Antibody Fv variants against UPF0147 protein Vdis_0933

The target is UPF0147 protein Vdis_0933 from Thermoprotei: MFLYLIINDCSAKRSFLVVKNMSSRQTPGLSRDETDERIKQALYYLTRVVQDMGIPRNIRRAASEAVRVLMDPNMSPGLKASTVISILDEALADPNMPLFSRVIFWQVISLLEQIKDSV

The starting Fv, numbered sequentially along each chain: VH: QVQLVQSGAEVKKPGSSVKVSCKASGYTFTDLAMNWVRQAPGQGLEYLGIIVIKYGGKNYNEKFKGRVTITADKSTSTAYMELSSLRSEDTAVYYCARDSTEDGTESYPGGVWGQGTMVTVSS VL: DVVMTQSPLSLPVTLGQPASISCRSSQSLLNSYGGTGLYWFQQRPGQSPRRLIYQASKRTSGVPDRFSGSGSGTDFTLKISRVEAEDVGVYYCMQSNYTPYTFGQGTKLEIK

Backbone model:
């Protein structure tokens, strides 16, 4: 059971509804085009964190490192996803992280989770 | 000189676990990802997984259904691969293999290999 | 998983003659940035593998220029222009565009 989280103020006009019940069928893996689009969306959200000087430096650095990983041309999409999730999870362990940046990191993690489990 | 030195051969019973170590020297351990690959006797190479050591990002071959765990200890420059619920078909030589750069900017898998660790699973 | 299919699986070659090994992938290995995640490895008898070719066509440092790689998309070839005795071993292609990384079955090169 997944908690649905919708973040609406996205200039890329994205919807983050997660279909939570695929129980009776094998779900096909994401196509390469679908994977690339999710990576582009993650880049969009993380870049906004990098550029917001109201966000603490350690959180902006985590977002900057995640952006560099997503831009690596020699890293497969699945490895990009798992690596970025690991970077963001470490930052989310900080109890002083501002709530709005925490929500953004959760959004990015949710976006990348299906890539992590596929090609 | 870059070196990957693996732990010694192991003989295990079915249902147990094995943890193979890979000690790295001659470079900054966190700069490059570490891969794990195995080879059953007389058979081809089979990929197990990868760790991006700096950040802890991981991917595993789903064939192993969560039996494989890859970790790293930055303080000792040592990567580990643990395989649980061992079966006789897990008998193989297990290799660690580091990514390497060729031009100083991008890295590519399998540039440096350890000597291999024979794991024998028998009743 | 991306399936990598090599042919031939056994390759007896006369010393000094050329050799050619084919590798085909079940999906295109062209990434969004124009690179190709295709590699060739050599495993001599009793040794760990070593990388010969990266990005389908580039030789790893220290690999003799008699080894060359070519191909794109789904169809790739490793060529040895003049086989030497030290070239005996098993050759594997591998892809890194998708996780898990996957190997071909291997091609055993032997001197006739």
């Amino acid at each position: 059971m997944f908690l649905y989280l919708i973040i609406n103020d996205c200039s890329a006009k994205r919807s983050f509804l997660v279909v939570k019940n695929m129980s009776s069928r094998q779900t096909p893996g994401l196509s390469r085009d679908e994977t690339d689009e999710r990576i582009k969306q993650a880049l969009y959200y993380l870049t906004r964190v990098v550029q917001d000087m109201g966000i603490p430096r350690n959180i902006r650095r985590a977002a900057s490192e995640a952006v560099r990983v997503l831009m690596d041309p020699n890293m497969s999409p699945g490895l990009k996803a798992s690596t970025v999730i690991s970077i963001l999870d470490e930052a989310l362990a900080d109890p002083n992280m501002p709530l709005f940046s925490r929500v953004i990191f959760w959004q990015v993690i949710s976006l990348l989770e299906q890539i992590k489990d596929s090609v | 000189q870059v070196q990957l030195v693996q732990s010694g051969a192991e003989v295990k019973k079915p249902g147990s676990s094995v943890k193979v170590s890979c000690k790295a020297s001659g470079y900054t351990f966190t700069d490059l990802a570490m891969n794990w690959v195995r080879q059953a006797p007389g058979q081809g190479l089979e990929y197990l997984g990868i760790i991006v050591i700096k950040y802890g990002g991981k991917n595993y071959n789903e064939k192993f259904k969560g039996r494989v765990t890859i970790t790293a200890d930055k303080s000792t420059s040592t990567a580990y691969m643990e395989l649980s619920s061992l079966r006789s078909e897990d008998t193989a030589v297990y290799y660690c293999a580091r990514d390497s750069t060729e031009d100083g900017t991008e890295s590519y898998p399998g540039g440096v290999w350890g000597q291999g660790t024979m794991v024998t699973v028998s009743s | 998983d991306v399936v990598m299919t090599q042919s031939p699986l056994s390759l007896p070659v006369t010393l000094g003659q050329p050799a050619s090994i084919s590798c085909r992938s079940s999906q295109s290995l062209l990434n969004s940035y124009g690179g190709t995640g295709l590699y060739w490895f050599q495993q001599r008898p009793g040794q760990s593998p070593r990388r010969l070719i990266y990005q389908a066509s580039k030789r790893t440092s220290g690999v003799p220029d008699r080894f060359s790689g070519s191909g794109s998309g789904t169809d790739f070839t490793l060529k040895i222009s003049r086989v030497e005795a030290e070239d005996v071993g098993v050759y594997y292609c591998m892809q890194s565009n998708y996780t898990p990384y996957t190997f071909g079955q291997g091609t055993k090169l032997e001197i006739k």

Every complex described here is a computed model, and every binding outcome is a prediction drawn from those models, not a measurement.

The first candidate changes light-chain threonine 99 to alanine, in CDR-L3, and is a poorer predicted binder than the starting design. The threonine lies at the edge of contact with target Ser76, Gly78, Leu79, Ser118 and Val119. With alanine, the Fv cannot be placed reliably on the target, so there are no new contacts to compare. Losing the hydroxyl and methyl groups may remove some support here, but that is an inference. The starting design remains the parent, the best design so far and the basis for the next candidate.

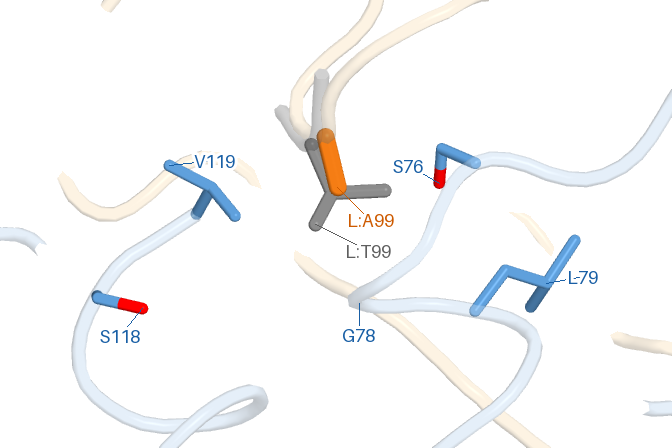
Light-chain threonine 99 to alanine, with the old side chain in gray, the new one in orange, and target Ser76, Gly78, Leu79, Ser118 and Val119 in blue. In every panel, a dashed line is a polar contact in that particular model; the text follows the consensus of the predictions, so the two can differ.

Heavy-chain asparagine 59 to serine, in CDR-H2, is predicted to be beneficial. The asparagine grazes target Gly78, Leu79 and Lys116, while the serine grazes only Leu79. A smaller polar side chain may sit more easily beside that hydrophobic leucine, although no new contact accounts for the gain. Ser59 is carried forward.

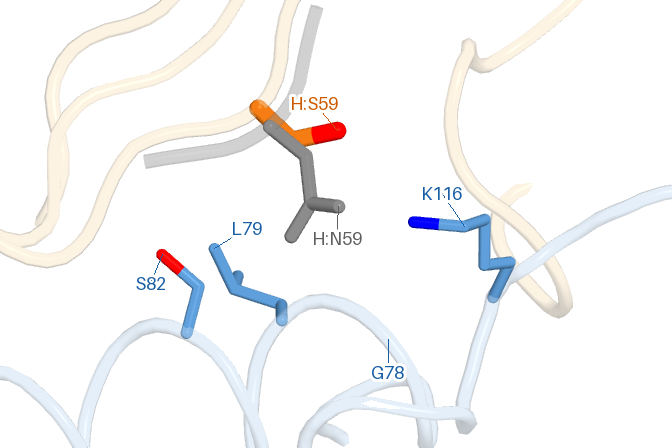
Heavy-chain asparagine 59 to serine, beside target Gly78, Leu79, Ser82 and Lys116.

In CDR-H3, heavy-chain tyrosine 108 to asparagine gives a poorer predicted binder. The tyrosine rests against target Asn74, whereas the shorter asparagine makes no lasting contact with the target. Heavy-chain Glu106 also loses its hydrogen bond to Asn74. The ring probably supplies reach and a broad surface that a small amide cannot, and the parent keeps Tyr108.

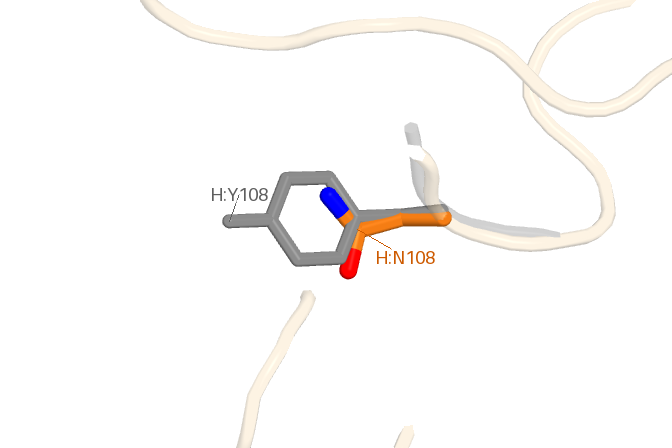
Heavy-chain tyrosine 108 to asparagine, with the parent overlaid on the candidate's pose.

The next candidate combines light-chain serine 96 to threonine with light-chain tyrosine 98 to lysine, both in CDR-L3, and the pair is predicted to be neutral. Position 96 only skims target Ser76 with either side chain. Lys98 lies against target Asp117, as the tyrosine does in the parent. The contacts are thus much the same, and bringing a positive charge near the aspartate yields no evident net gain in this pairing. Neither replacement is kept.

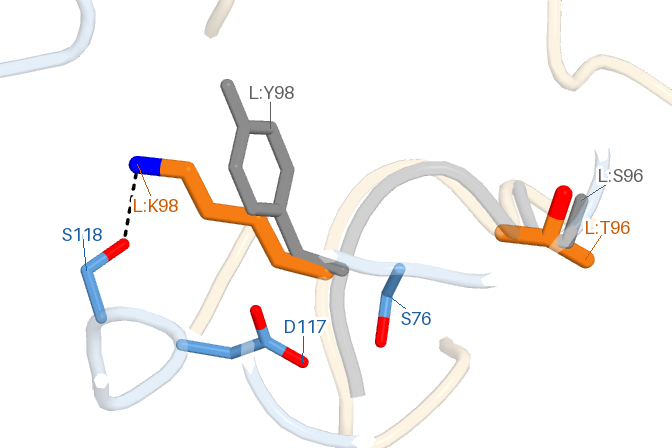
Light-chain serine 96 to threonine and tyrosine 98 to lysine near target Ser76, Asp117 and Ser118, with the parent overlaid on the candidate's pose.

Light-chain tyrosine 98 to phenylalanine is predicted to be deleterious. Without its hydroxyl, the ring gives up its contact with target Asp117 and only brushes Ser76. Since tyrosine and lysine both hold that contact, a long side chain with a polar tip may suit this position better than a purely hydrophobic one. Tyr98 stays.

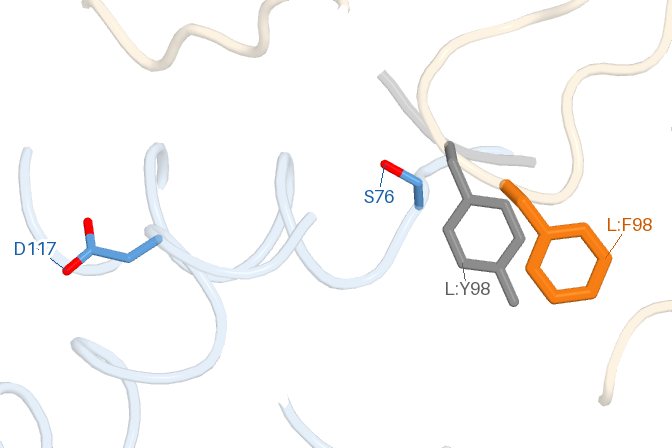
Light-chain tyrosine 98 to phenylalanine, with target Ser76 and Asp117.

Changing heavy-chain tyrosine 55 to phenylalanine, in CDR-H2, together with light-chain threonine 99 to serine produces a much poorer predicted binder. Tyr55 lies across a helical surface formed by target Glu65, Val69, Thr83 and Ile87, and its backbone hydrogen bonds to Ser86. Phenylalanine keeps all of this except the Val69 contact. In this parent, light-chain Thr99 sits against target Asp117 and hydrogen bonds to it through both backbone and side chain, while serine makes only faint contact with Ser76 and Val119.

The effects spread further. The hydrogen bond from heavy-chain Glu106 to target Asn74 gives way to bonds from the heavy-chain Ser107 backbone and light-chain Tyr39. Light-chain Tyr33 loses contact with target Pro73, and heavy-chain Ser59 settles against target Leu79. The loss cannot be assigned to either replacement alone, and both are dropped.

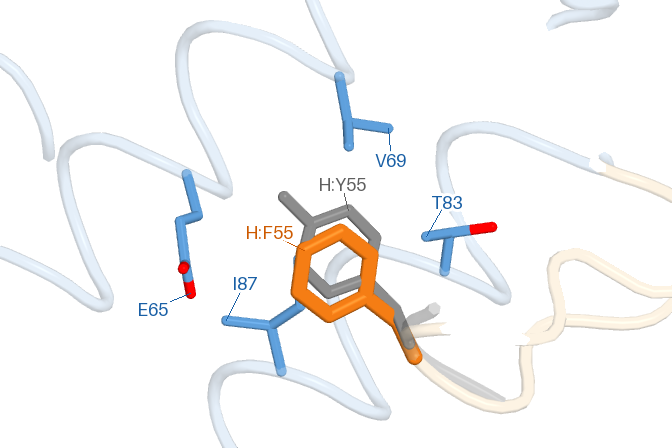
Heavy-chain tyrosine 55 to phenylalanine, with target Glu65, Val69, Thr83 and Ile87.

Light-chain glycine 37 to leucine, in CDR-L1, makes a better predicted binder. Glycine has no side chain and no stable contact here, while leucine reaches target Asn74 and lies against it. Asn74 also changes hydrogen-bond partners, from heavy-chain Glu106 to the backbone of heavy-chain Ser107. The likely benefit is that leucine fills empty space beside the target loop, and the Glu106 bond appears to be replaceable. This candidate becomes the parent.

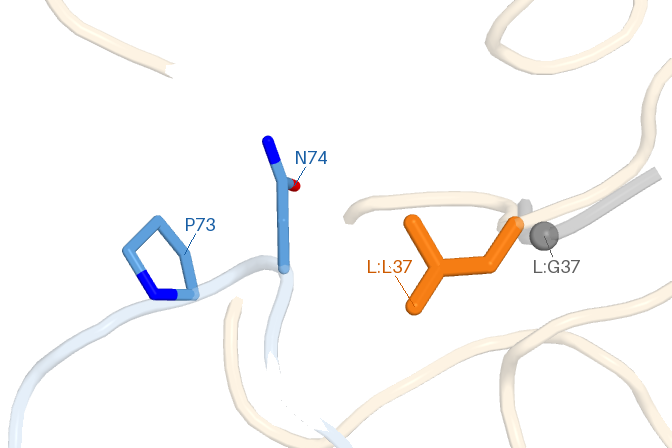
Light-chain glycine 37 to leucine, next to target Pro73 and Asn74.

Heavy-chain glycine 57 to methionine, in CDR-H2, is predicted to be strongly deleterious. The glycine sits just within reach of target Leu79, Ser82, Thr83 and Ser86, along one face of a helix. The methionine candidate yields no trustworthy model of the complex. There may be no room for a long side chain so near the helix, or the CDR may need a backbone conformation that glycine adopts most easily. Gly57 is retained.

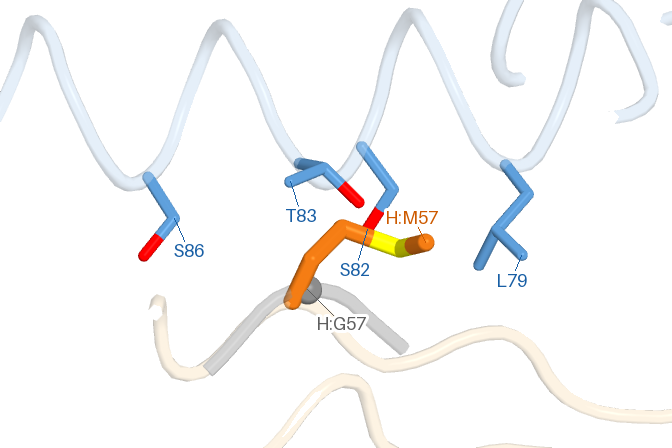
Heavy-chain glycine 57 to methionine, overlaid on the parent's pose beside target Leu79, Ser82, Thr83 and Ser86.

With light-chain tyrosine 33 to leucine, in CDR-L1, the candidate is a poorer predicted binder. The tyrosine covers target Met71, Asp72 and Pro73 and hydrogen bonds to Lys80 and the backbone of Leu70. Leucine preserves the nonpolar contacts with Met71 and Pro73, but its side chain cannot form hydrogen bonds. Heavy-chain Glu106 regains its bond to target Asn74, apparently without making up the difference. This parent seems to rely on the tyrosine's fuller hold on the loop, and it is left unchanged.

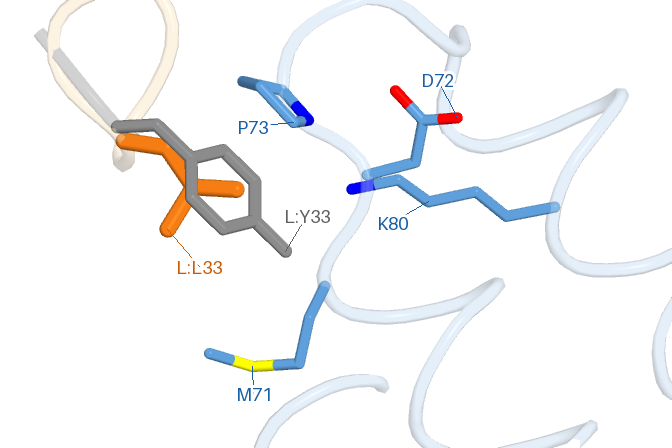
Light-chain tyrosine 33 to leucine near target Met71, Asp72, Pro73 and Lys80, with the parent overlaid on the candidate's pose.

Light-chain asparagine 97 to aspartate, in CDR-L3, leaves predicted binding about the same. The asparagine hydrogen bonds to target Arg32. Aspartate could in principle form a salt bridge there, yet in the model it only skirts target Ser76 and Pro77. The backbone of light-chain Leu30 takes up a bond to Arg32, which may compensate, while light-chain Asn31 loses its bond to the target Pro73 backbone. The parent keeps Asn97.

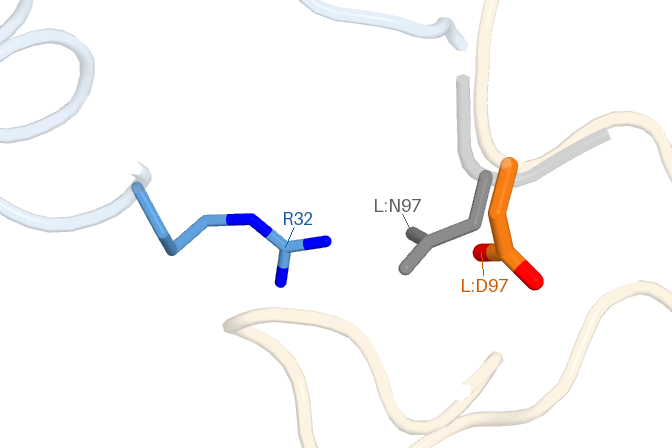
Light-chain asparagine 97 to aspartate, with target Arg32.

Together, light-chain glycine 35 to valine, in CDR-L1, and light-chain threonine 99 to aspartate are predicted to be beneficial. Valine puts a compact hydrophobic group against target Pro73, where glycine offers no consistent contact. Thr99 is only loosely near target Ser76, Gly78 and Leu79, whereas Asp99 hydrogen bonds to Ser76 and the Gly78 backbone and fits against Gly78 and Val119. Gly78 lies in the first turn of a helix, where free backbone NH groups generally welcome a carboxylate.

Elsewhere, heavy-chain Ser59 closes onto target Leu79, heavy-chain Glu106 takes over from Ser107 in bonding to target Asn74, and light-chain Tyr98 loses a contact with target Arg32. Either replacement could plausibly contribute, and their effects are not separated. Both pass into the parent.

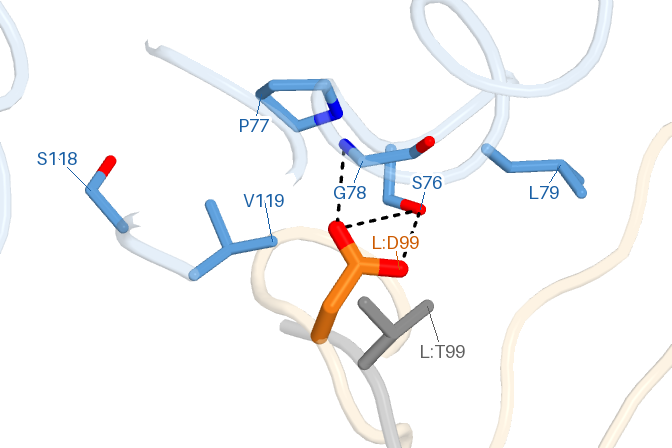
Light-chain threonine 99 to aspartate, among target Ser76, Pro77, Gly78, Leu79, Ser118 and Val119.

Light-chain serine 32 to alanine, in CDR-L1, is predicted to be neutral. Although the serine hydrogen bonds to target Asp36 in the starting design, it makes only marginal contact in the current parent, and alanine does the same. The hydroxyl seems to contribute little at this stage. The replacement is not carried forward.

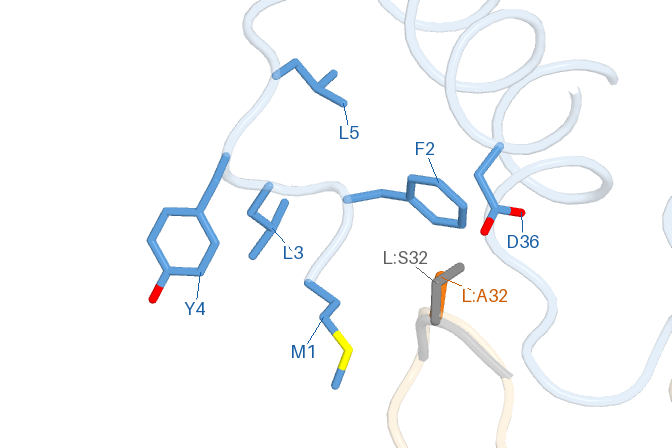
Light-chain serine 32 to alanine, with target Asp36 and Met1 through Leu5.

A candidate with heavy-chain serine 107 to leucine, in CDR-H3, is a poorer predicted binder. Both side chains make only glancing contact with target Asn74, so the contacts do not explain the result. The larger hydrophobic group finds no extra target surface to cover, and Ser107 stays.

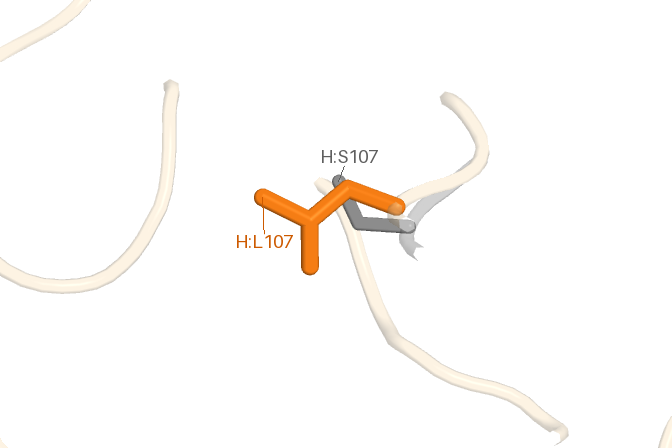
Heavy-chain serine 107 to leucine, in close-up.

Pairing light-chain valine 35 to tyrosine with light-chain asparagine 97 to leucine is predicted to be deleterious. Tyrosine meets target Pro73 as valine does, with no new partner for its extra bulk. Asn97 hydrogen bonds to target Arg32 through both side chain and backbone, while leucine loses those bonds and only brushes Arg32, Ser76 and Pro77. Light-chain Asp99 also loses its close fit against target Gly78 and Val119. The contacts suggest a loosened CDR-L3, though neither replacement is tested alone. The parent is unchanged.

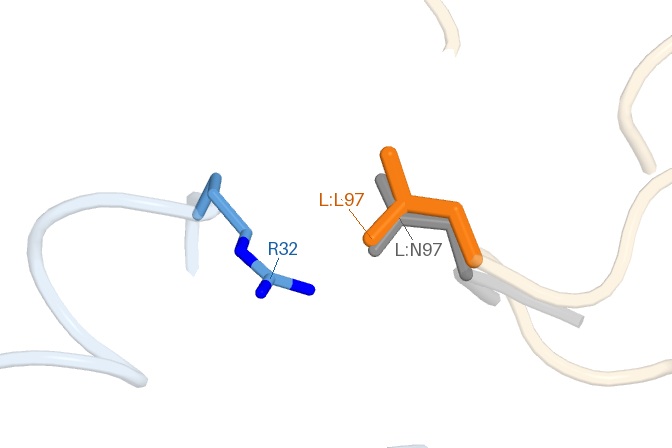
Light-chain asparagine 97 to leucine, with target Arg32.

Light-chain tyrosine 33 to leucine, now made in the parent carrying Val35 and Asp99, is predicted to be neutral. The hydrogen bonds to target Lys80 and the Leu70 backbone again disappear, as does the Met71 contact, leaving leucine against Pro73. Light-chain Asp99 also slips away from target Val119. The same replacement is deleterious in the earlier parent, so the contacts added since then may make the loop less dependent on the tyrosine. With no gain, Tyr33 is retained.

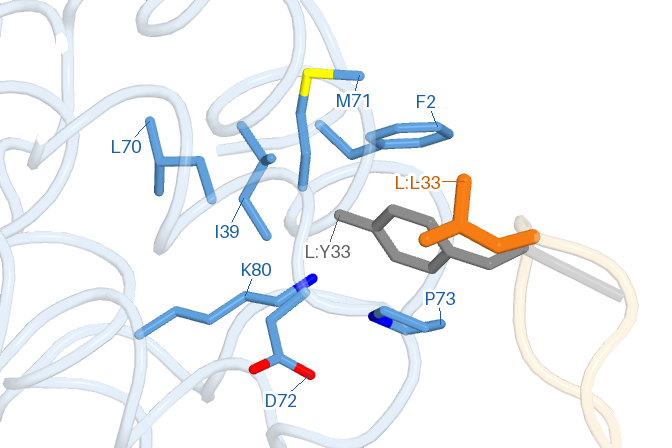
Light-chain tyrosine 33 to leucine, with target Phe2, Ile39, Leu70 through Pro73, and Lys80.

Light-chain tyrosine 33 to methionine gives a predicted binder on a par with the parent. The flexible, nonpolar side chain maintains contact with target Met71 and Pro73 but lacks the tyrosine's bonds to Leu70 and Lys80. This supports the inference that hydrophobic contact at position 33 is enough in this parent. Methionine is not adopted.

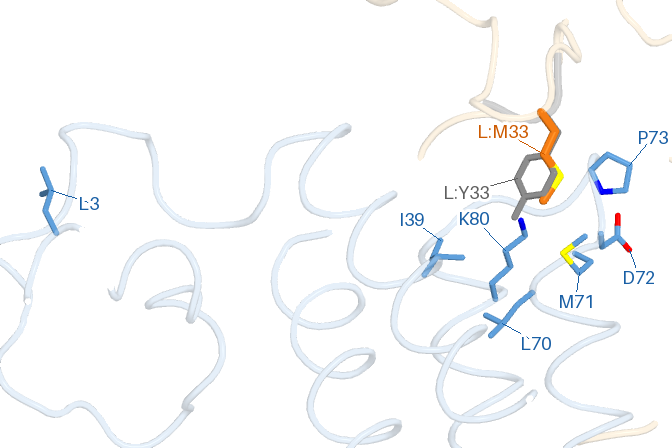
Light-chain tyrosine 33 to methionine, with target Leu3, Ile39, Leu70 through Pro73, and Lys80.

Heavy-chain valine 52 to isoleucine combined with heavy-chain glycine 57 to tyrosine, both in CDR-H2, gives a much poorer predicted binder. In the parent, Val52 nestles against target Leu79 and Thr83, and Gly57 lightly meets the same residues along with Ser82 and Ser86. No dependable bound arrangement emerges for the candidate. The resemblance to the methionine result points toward bulk at position 57, but a contribution from isoleucine cannot be excluded. Neither replacement is kept.

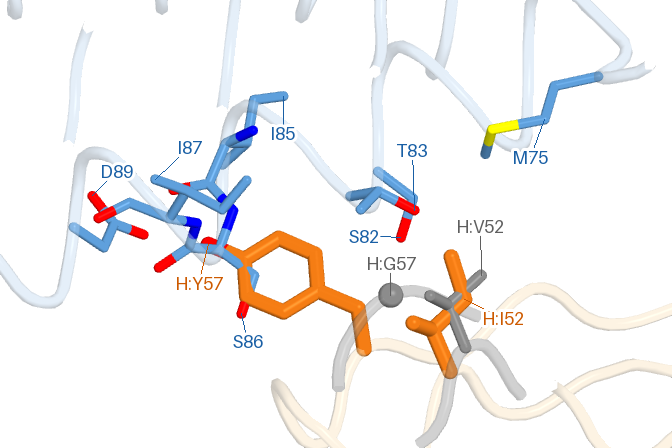
Heavy-chain valine 52 to isoleucine and glycine 57 to tyrosine, overlaid on the parent's pose near target Met75, Ser82, Thr83, Ile85, Ser86, Ile87 and Asp89.

The best design of the series carries heavy-chain asparagine 59 to serine, along with light-chain glycine 35 to valine, glycine 37 to leucine and threonine 99 to aspartate. It is a far better predicted binder than the starting design, and its interface is modeled with confidence.

Its sequence is: VH: QVQLVQSGAEVKKPGSSVKVSCKASGYTFTDLAMNWVRQAPGQGLEYLGIIVIKYGGKSYNEKFKGRVTITADKSTSTAYMELSSLRSEDTAVYYCARDSTEDGTESYPGGVWGQGTMVTVSS VL: DVVMTQSPLSLPVTLGQPASISCRSSQSLLNSYGVTLLYWFQQRPGQSPRRLIYQASKRTSGVPDRFSGSGSGTDFTLKISRVEAEDVGVYYCMQSNYDPYTFGQGTKLEIK

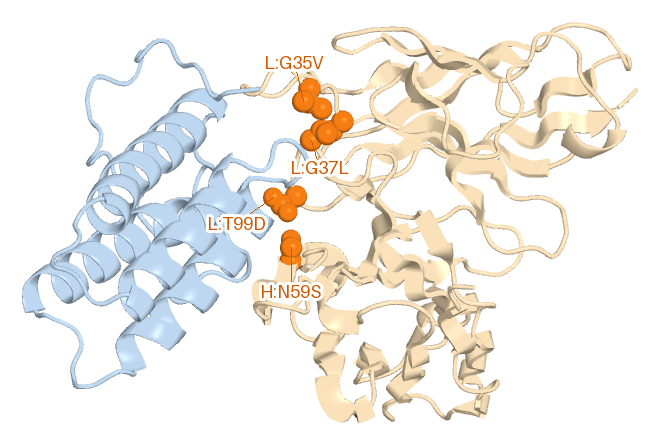
The final complex, with the target in pale blue, the Fv in pale orange and the side chains that differ from the start as orange spheres.

Against this target, the predictions favor a binder that fits closely along the helix bearing Leu79 to Ile87 and surrounds the preceding loop at Pro73 and Asn74. On the helix, the hydrophobic heavy-chain Ile50 and Val52 cover target Leu79, with a small serine at position 59 beside them. Heavy-chain Tyr55 spans target Glu65, Val69, Thr83 and Ile87, and the backbones of heavy-chain Tyr55 and Lys58 bond to target Ser86 and Ser82, respectively. Heavy-chain position 57 is best left as glycine.

Around the loop, the favored design has aliphatic side chains at light-chain positions 35 and 37, against target Pro73 and Asn74. Heavy-chain Tyr108 adds an aromatic surface, and heavy-chain Glu106 and light-chain Asn31 add hydrogen bonds. Tyrosine is the safest choice at light-chain position 33, although leucine and methionine are tolerated once Val35 and Asp99 are present. In CDR-L3 the predictions lean polar, with light-chain Asp99 at the start of the target helix, Asn97 toward target Arg32 and a polar tip at light-chain position 98.

The predictions disfavor bulk at heavy-chain position 57 most clearly, and also leucine at heavy-chain 107, a short amide at heavy-chain 108, phenylalanine at light-chain 98 and alanine at light-chain 99. Heavy-chain Phe55 with light-chain Ser99 is strongly disfavored, and light-chain Tyr35 with Leu97 less so, but those warnings apply only to the pairs.